Biochemist: A valine at the very end of the chain marks this site on our target, a nonstructural protein. Here are the sequences.

Target: MKFQIYAIRDIHTGFMSPTVDQNDACAMRNFAHAVRNPSSLMNSHTADYQLFQLGTYDVDTGEIVPCVPRLVVAGSSLEV

Starting antibody Fv: VH: EVQLQQSGPELVQPGASVKISCKTSGYDITKHYIHWVKQSHGKSLEWIGGIFPGIGEISYKQSFKDKATLTVDKSSSTAYMELNSLTSEDSAVYYCATDKFAYWGQGTLVTVSA VL: DILLTQSPAILSVSPGERVSFSCRASQSVGKNLHWFQQRINGSPRLLIEYASTLKSGIPSRFSGSGSGTDFTLTINSVESEDIADYYCQQRYSLPRTFGSGTKLEIK

This is the structural model for those sequences.
Amino acid sequence: MKFQIYAIRDIHTGFMSPTVDQNDACAMRNFAHAVRNPSSLMNSHTADYQLFQLGTYDVDTGEIVPCVPRLVVAGSSLEV
Amino acid sequence: EVQLQQSGPELVQPGASVKISCKTSGYDITKHYIHWVKQSHGKSLEWIGGIFPGIGEISYKQSFKDKATLTVDKSSSTAYMELNSLTSEDSAVYYCATDKFAYWGQGTLVTVSA
Amino acid sequence: DILLTQSPAILSVSPGERVSFSCRASQSVGKNLHWFQQRINGSPRLLIEYASTLKSGIPSRFSGSGSGTDFTLTINSVESEDIADYYCQQRYSLPRTFGSGTKLEIK
């Protein structure tokens, strides 16, 4: 079974630690929750953050296949 | 090139409903809010609401919560706004807009006849 | 709701003149104030984001300034194609709101 590998990019410091999610919709929902957290630096500086897909991860084999980093959504695009 | 193409003018009777379409192209409809804006004749712009299809979020101005229904058909990249229980106060031009209001449709004139 | 008050309602100027549009918010919106142009029979066109950031493709004669509650759109040297209505918009809070507009006329 293949999961997608995502990371939040801070335009000032680079990519944060990667995570896995099933698809873009799940990853975007989690990212939206993070940038909307009032206690988070991401909330006060939402335009500095971007969600990227970096590859795939097979949970059965442990295989990681990288891709060209693909912008999934910009933090600023999640503002209503 | 990002483009938003709206459905044509509507002439409707009071009490009826209307569904306006906004066909998008040149970008991924699931990655941006699509907003709807009302402009009554000779008056300013009024935000109705917005929908973010990729995460299924919808936000309405309170005065439109029982008037407007926003939906998106992702497969056709088309956003819709349905206005119900039309009155003469609903006669206006309605716009769709996306990418933080950087791109706008051409507007759809809705006229509610007496 | 945040009320945006634009003044004056009508500006009438000669070609080549400098003109300024005022927008005042009923509470602070930081720099989350944006400017639009709407020509007759046209859709709104985004000119300025975040008080002062000129959108790509917009002529450099347009500029914006301000923060908090008081904002200004300036056209340094007005041209005939600038005949339009001008609106400010805040995106600081929900609902999003627009100002009442200022009509620019050329003498």

What holds that valine?

Structural biologist: Target Val80 packs against VH Tyr33, VH Trp47 and VL Leu94, while VL Arg96 hydrogen-bonds to its backbone. Nearby, VH loops meet a target helix bearing Met28, Arg29 and Arg36. Numbering is sequential along each chain, and residues without a VH or VL label are the target's. None of these antibodies has been made or assayed; all structures and binding effects are predictions.

Biochemist: Is VH Tyr33→Arg a stronger or weaker binder than the starting baseline?

Structural biologist: Weaker, by prediction. The tyrosine hydrogen-bonds to Arg36 and packs against Leu78, Glu79 and Val80, whereas the variant has no reliable pose. Arginine probably lacks the broad ring this stretch needs, and it brings positive charge near Arg36.

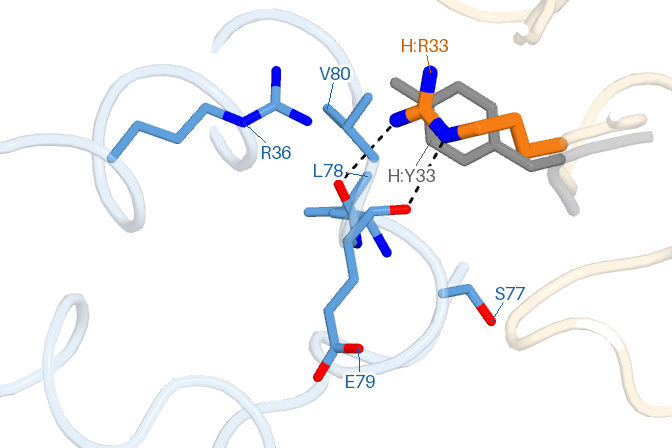
VH Tyr33→Arg beside Arg36 and Ser77 through Val80, with the old side chain gray, the new one orange and target residues blue. Here and below, any dashes link polar atoms that lie close in one sampled model; the text goes by what most predictions agree on, which may be fewer bonds.

Biochemist: What is your verdict on VH Tyr33→Leu/Ser59→Asp?

Structural biologist: Very unfavourable; predicted binding drops sharply, with no dependable placement on the target. Leucine gives up the tyrosine's ring and hydroxyl, while aspartate puts a charge where VH Ser59 grazes Val80. Either could be responsible.

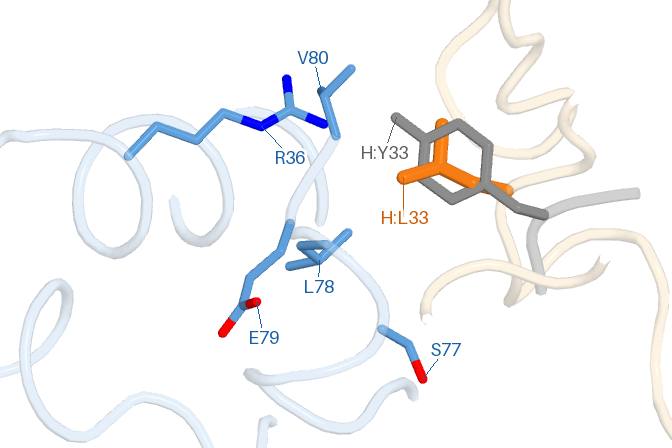
VH Tyr33→Leu with Arg36 and Ser77 through Val80.

Biochemist: Would swapping the baseline for VH Tyr33→Trp improve our hit?

Structural biologist: Yes, a predicted improvement, and it becomes the baseline. Tryptophan loses the bond to Arg36 but keeps the packing on Leu78, Glu79 and Val80, and adds hydrogen bonding to the backbone of Leu78 and Glu79. VH His35 and VL Arg96 now pack against Val80 too. I infer that the larger ring, with its own hydrogen-bond donor, seats the target's tail more snugly.

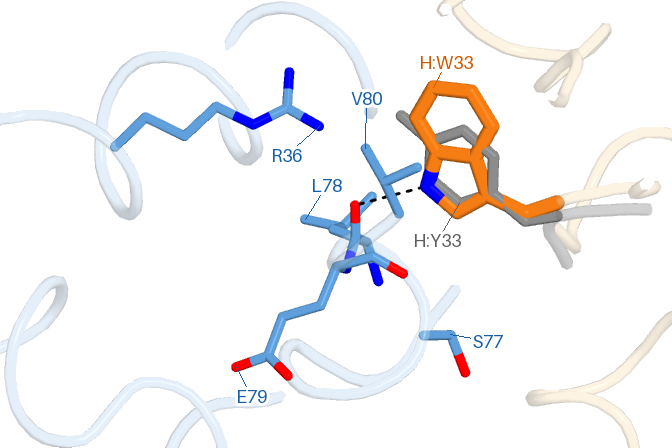
VH Tyr33→Trp with Arg36 and Ser77 through Val80.

Biochemist: How do you rate VH Lys31→Ser/Ile55→Phe?

Structural biologist: Beneficial in the prediction, so both mutations carry forward. VH Lys31 has a salt bridge to Asp24 but also sits near the like charge of Arg70. Serine sheds both, keeps the hydrogen bond to the Val72 backbone and packs on Val73 instead of Val72. Phenylalanine extends the isoleucine's contact with Met28 and Arg29 to Ala25 and Ala32, and VH Phe52 gains Met28. Small alanines plausibly leave room for a ring against the helix, though I cannot divide the credit between the mutations.

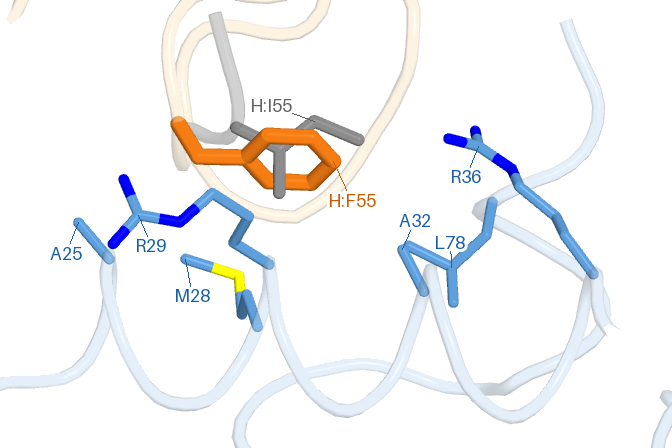
VH Ile55→Phe with Ala25, Met28, Arg29, Ala32, Arg36 and Leu78.

Biochemist: Would VH Lys100→Thr hurt how this antibody sticks?

Structural biologist: Yes, it is predicted to hurt badly. In this baseline the lysine only brushes Ser76; threonine makes no lasting contact, and the pose shifts. The lysine's reach or charge may help position the antibody, but so light a contact hardly explains so large a loss.

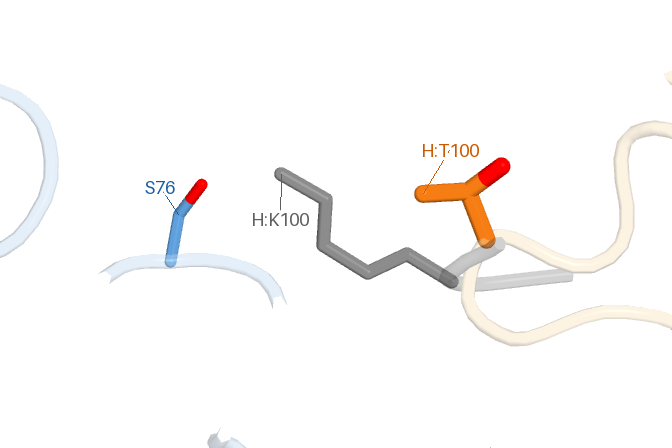
VH Lys100→Thr with Ser76.

Biochemist: Would ordering VH Phe52→Glu give me a better binder?

Structural biologist: No, expect a much worse one. The phenylalanine packs against Met28 and Leu78, and with glutamate no convincing pose emerges. Burying a carboxylate between those greasy side chains would probably cost its hydration with little in return.

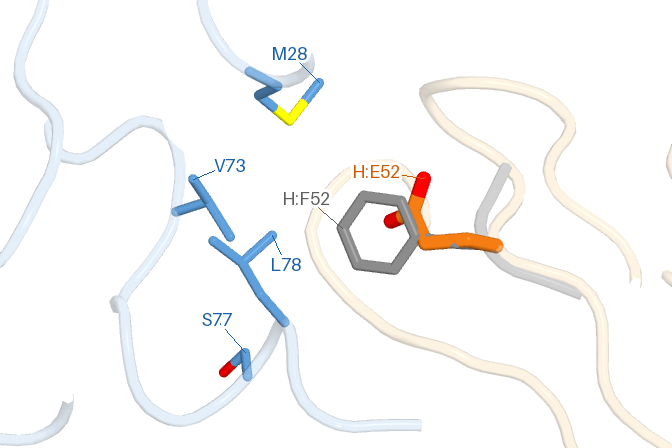
VH Phe52→Glu, overlaid on the baseline pose, with Met28, Val73, Ser77 and Leu78.

Biochemist: Is VH Ser31→Glu/Phe55→Asn with VL Arg96→Lys stronger or weaker?

Structural biologist: Far weaker, as computed, and its placement is uncertain. Glutamate adds charge where the serine meets Val72 and Val73, asparagine removes the ring from the helix, and lysine replaces the arginine that bonds to and packs on Val80. Each is a plausible cause, and none is isolated.

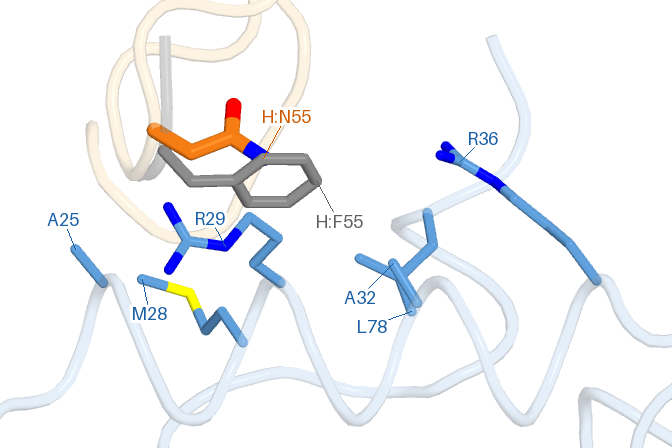
VH Phe55→Asn, overlaid on the baseline pose, with Ala25, Met28, Arg29, Ala32, Arg36 and Leu78.

Biochemist: And your verdict on VH Phe52→Tyr/Glu57→Phe/Ser59→Gly?

Structural biologist: Strongly unfavourable; modelled binding goes down and no pose is trustworthy. Tyrosine brings a hydroxyl to the ring that contacts Met28 and Leu78, phenylalanine cannot make the salt bridge from VH Glu57 to Arg36, and glycine removes a side chain that skims Val80. This variant cannot tell us which matters.

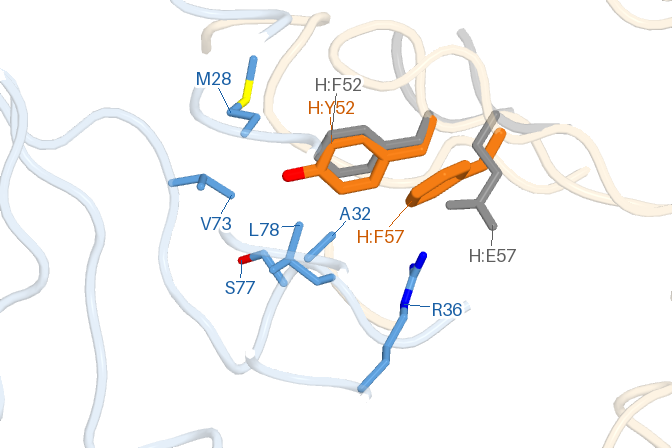
VH Phe52→Tyr/Glu57→Phe, overlaid on the baseline pose, with Met28, Ala32, Arg36, Val73, Ser77 and Leu78.

Biochemist: Would switching to VH Ser59→Thr improve our hit?

Structural biologist: No, it is predicted to be a lateral change, so the baseline stays. Threonine, like serine, only just reaches Val80, although VH Trp47 loses its packing there. This edge of the interface seems to tolerate an extra methyl group.

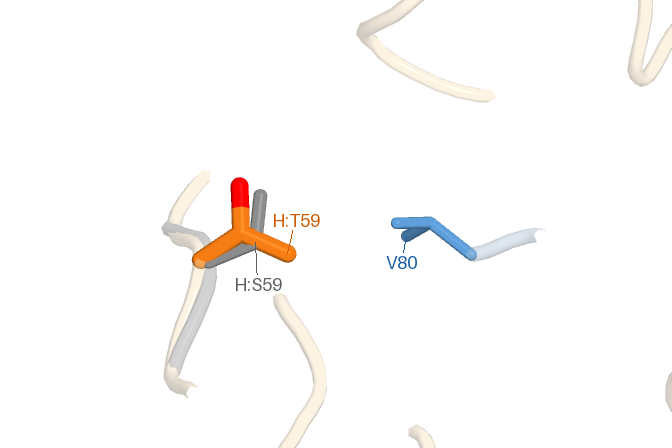
VH Ser59→Thr with Val80.

Biochemist: Rate VH Trp33→Asp as a modification.

Structural biologist: Very harmful, the prediction says. The tryptophan bonds to the Leu78 backbone and lies against Glu79 and Val80, while the aspartate variant has no credible pose. A short acid offers neither the surface nor the donor, and Glu79 may repel it. With both charges faring poorly here, a large aromatic looks like the preference.

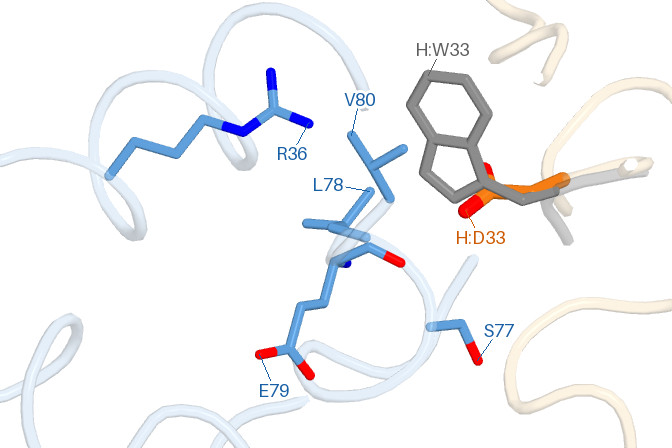
VH Trp33→Asp, overlaid on the baseline pose, with Arg36 and Ser77 through Val80.

Biochemist: Would VH Phe52→Tyr/Ser59→Asp with VL Arg91→Ser hurt binding?

Structural biologist: Yes, severely in the prediction, which cannot place the antibody with confidence. Besides the hydroxyl near Met28 and Leu78, it adds an acid by Val80 and removes an arginine at the fringe of Glu79. Both charge changes could make the acidic tail less welcome, but their effects are tangled with the tyrosine's.

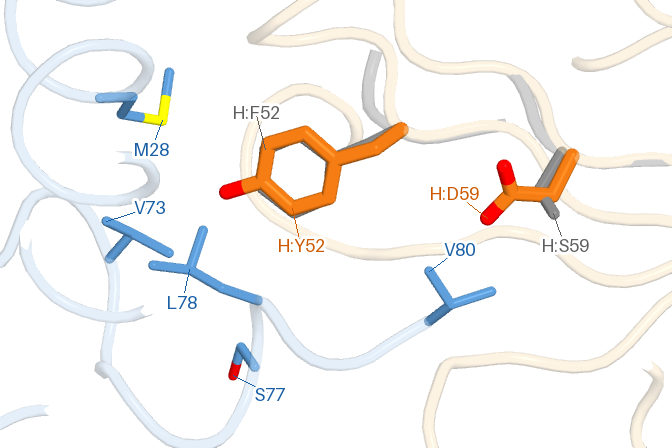
VH Phe52→Tyr/Ser59→Asp, overlaid on the baseline pose, with Met28, Val73, Ser77, Leu78 and Val80.

Biochemist: Would I get a better binder by ordering VH Phe52→Leu with VL Asn32→Tyr?

Structural biologist: No, a far worse one is expected, without a well-defined pose. Leucine stays hydrophobic but may not fill the ring's space against Met28 and Leu78. Alternatively, tyrosine may crowd Glu79, which the asparagine only grazes.

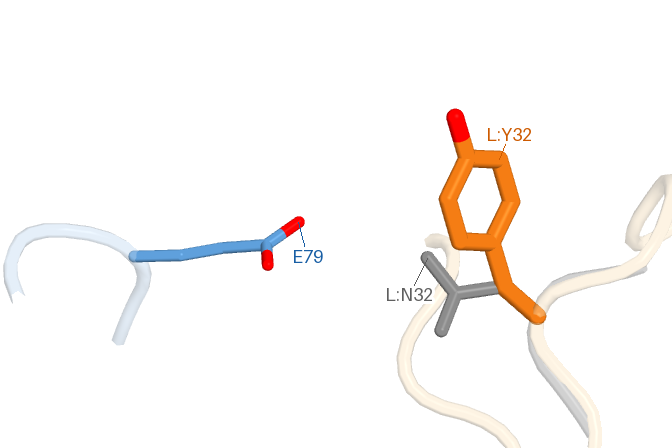
VL Asn32→Tyr, overlaid on the baseline pose, with Glu79.

Biochemist: Is VH Ile34→Met stronger or weaker than the baseline?

Structural biologist: Neither; it is predicted to be about on par, and it is not kept. Neither side chain makes steady contact with the target, so a flat result from this hydrophobic exchange is unsurprising.

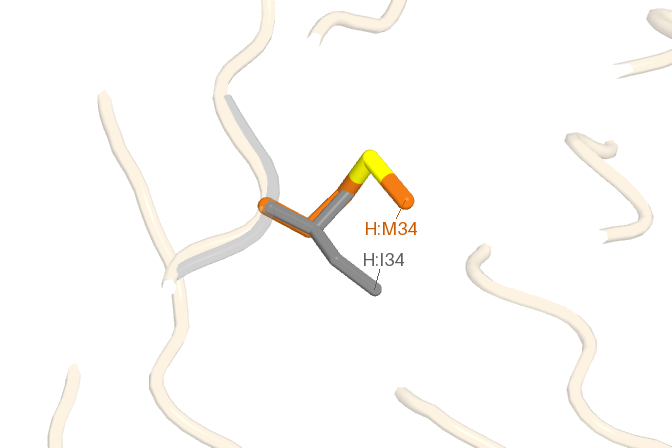
VH Ile34→Met, with no target residue close enough to draw.

Biochemist: What verdict would you give VH Phe52→Tyr by itself?

Structural biologist: Very unfavourable; computed binding falls steeply. The packing on Met28 and Leu78 gives way to an unresolved pose, all for one added hydroxyl. I infer a tight, nonpolar fit. This mutation could alone account for the losses in the earlier variants containing it, so those say little about their other mutations.

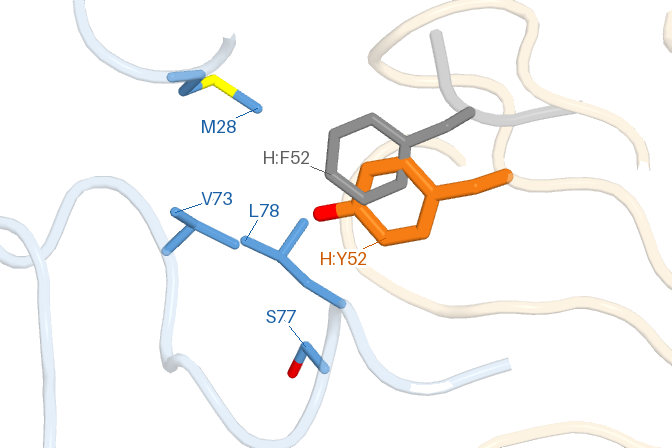
VH Phe52→Tyr with Met28, Val73, Ser77 and Leu78.

Biochemist: Would moving to VH Ile29→Phe/Ile34→Met/Ser59→Thr improve our hit?

Structural biologist: Yes, it is a predicted improvement and our new baseline. VH positions 29 and 34 have no steady target contact before or after, and VH 59 still only skims Val80. Elsewhere, VH Lys100 gains a hydrogen bond to the Ser76 backbone, while VH Ser31 loses its bond to Val72 and VH Phe52 loses Met28.

The methionine and threonine are each neutral alone, so the gain may come from the phenylalanine or from the combination. A subtle reshaping of the first VH loop is possible, but the contacts give no clear explanation.

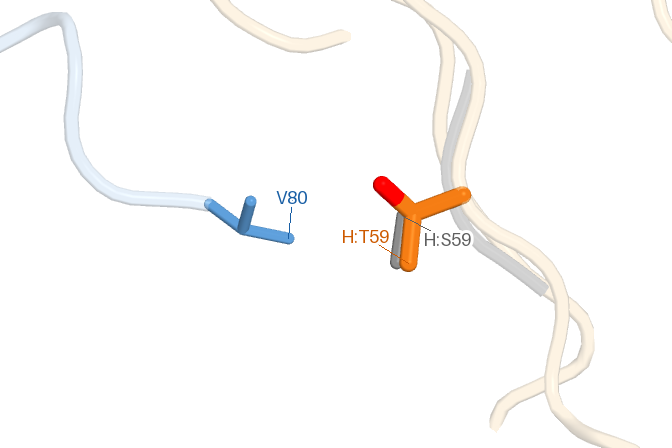
VH Ser59→Thr with Val80.

Biochemist: How would you rate VH Gly54→Arg/Phe55→Tyr?

Structural biologist: Very harmful by prediction, with no reliable docking. The glycine just reaches Ala25 and Met28, so there may be little room for arginine. Tyrosine adds a polar group to the ring lying against Ala25, Met28, Arg29 and Ala32. Either could unseat this loop from the helix.

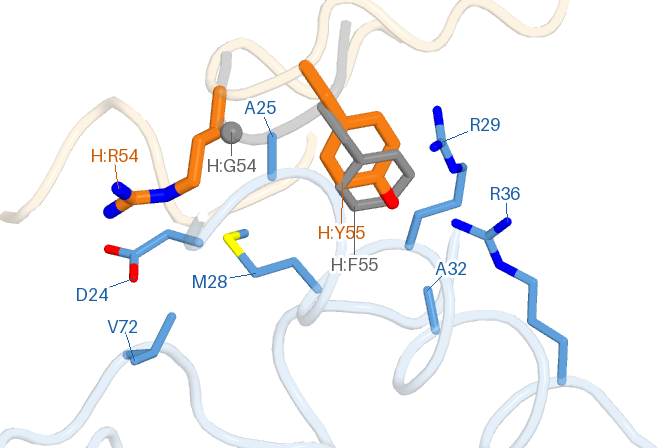
VH Gly54→Arg/Phe55→Tyr with Asp24, Ala25, Met28, Arg29, Ala32, Arg36 and Val72.

Biochemist: Would VH Phe52→Tyr hurt on the current baseline?

Structural biologist: Yes, it is predicted to hurt a great deal here too. The phenylalanine now packs only on Leu78, yet tyrosine again leaves the pose in doubt. The hydroxyl seems unwelcome even without the Met28 contact.

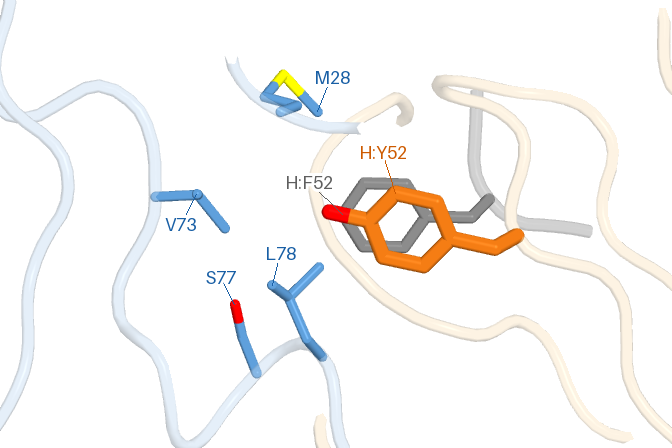
VH Phe52→Tyr with Met28, Val73, Ser77 and Leu78.

Biochemist: Which design comes out best overall?

Structural biologist: The one carrying VH Ile29→Phe/Lys31→Ser/Tyr33→Trp/Ile34→Met/Ile55→Phe/Ser59→Thr, with VL unchanged. It is predicted to bind far better than the start, and its modelled interface is confident.

Final design: VH: EVQLQQSGPELVQPGASVKISCKTSGYDFTSHWMHWVKQSHGKSLEWIGGIFPGFGEITYKQSFKDKATLTVDKSSSTAYMELNSLTSEDSAVYYCATDKFAYWGQGTLVTVSA VL: DILLTQSPAILSVSPGERVSFSCRASQSVGKNLHWFQQRINGSPRLLIEYASTLKSGIPSRFSGSGSGTDFTLTINSVESEDIADYYCQQRYSLPRTFGSGTKLEIK

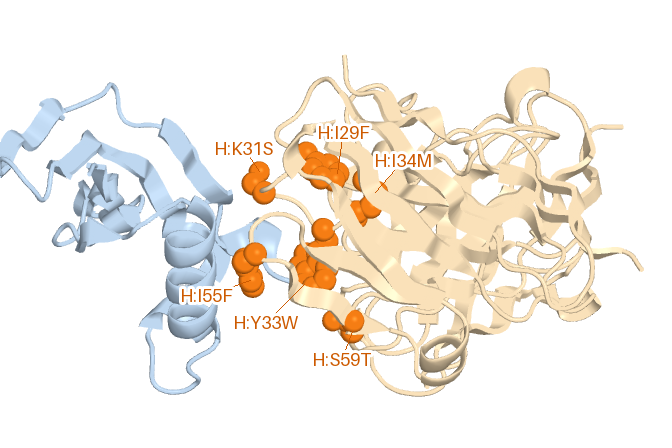
The whole final complex, with the target pale blue, the antibody pale orange and side chains that differ from the start as orange spheres.

Biochemist: So what does this target want from a binder?

Structural biologist: The predictions favor aromatic rings along its tail and helix. Tryptophan at VH 33 covers Glu79 and Val80 and bonds to the Leu78 backbone. Phenylalanine at VH 52 rests on Leu78, and another at VH 55 spans Ala25, Met28, Arg29 and Ala32, although its gain comes paired with the small serine at VH 31, against Val73.

Around those rings, the favored design keeps a long lysine at VH 100 for the Ser76 backbone and an acid at VH 57 for Arg36. VH His35, VL Leu94 and VL Arg96 hold Val80. Of these surrounding residues, only the lysine is varied alone.

The predictions argue against arginine or aspartate at VH 33, glutamate or even tyrosine at VH 52, and shortening VH Lys100 to threonine. Polar replacements at VH 55 and bulk at VH 54 also deserve caution, though they fare poorly only in combination with other mutations.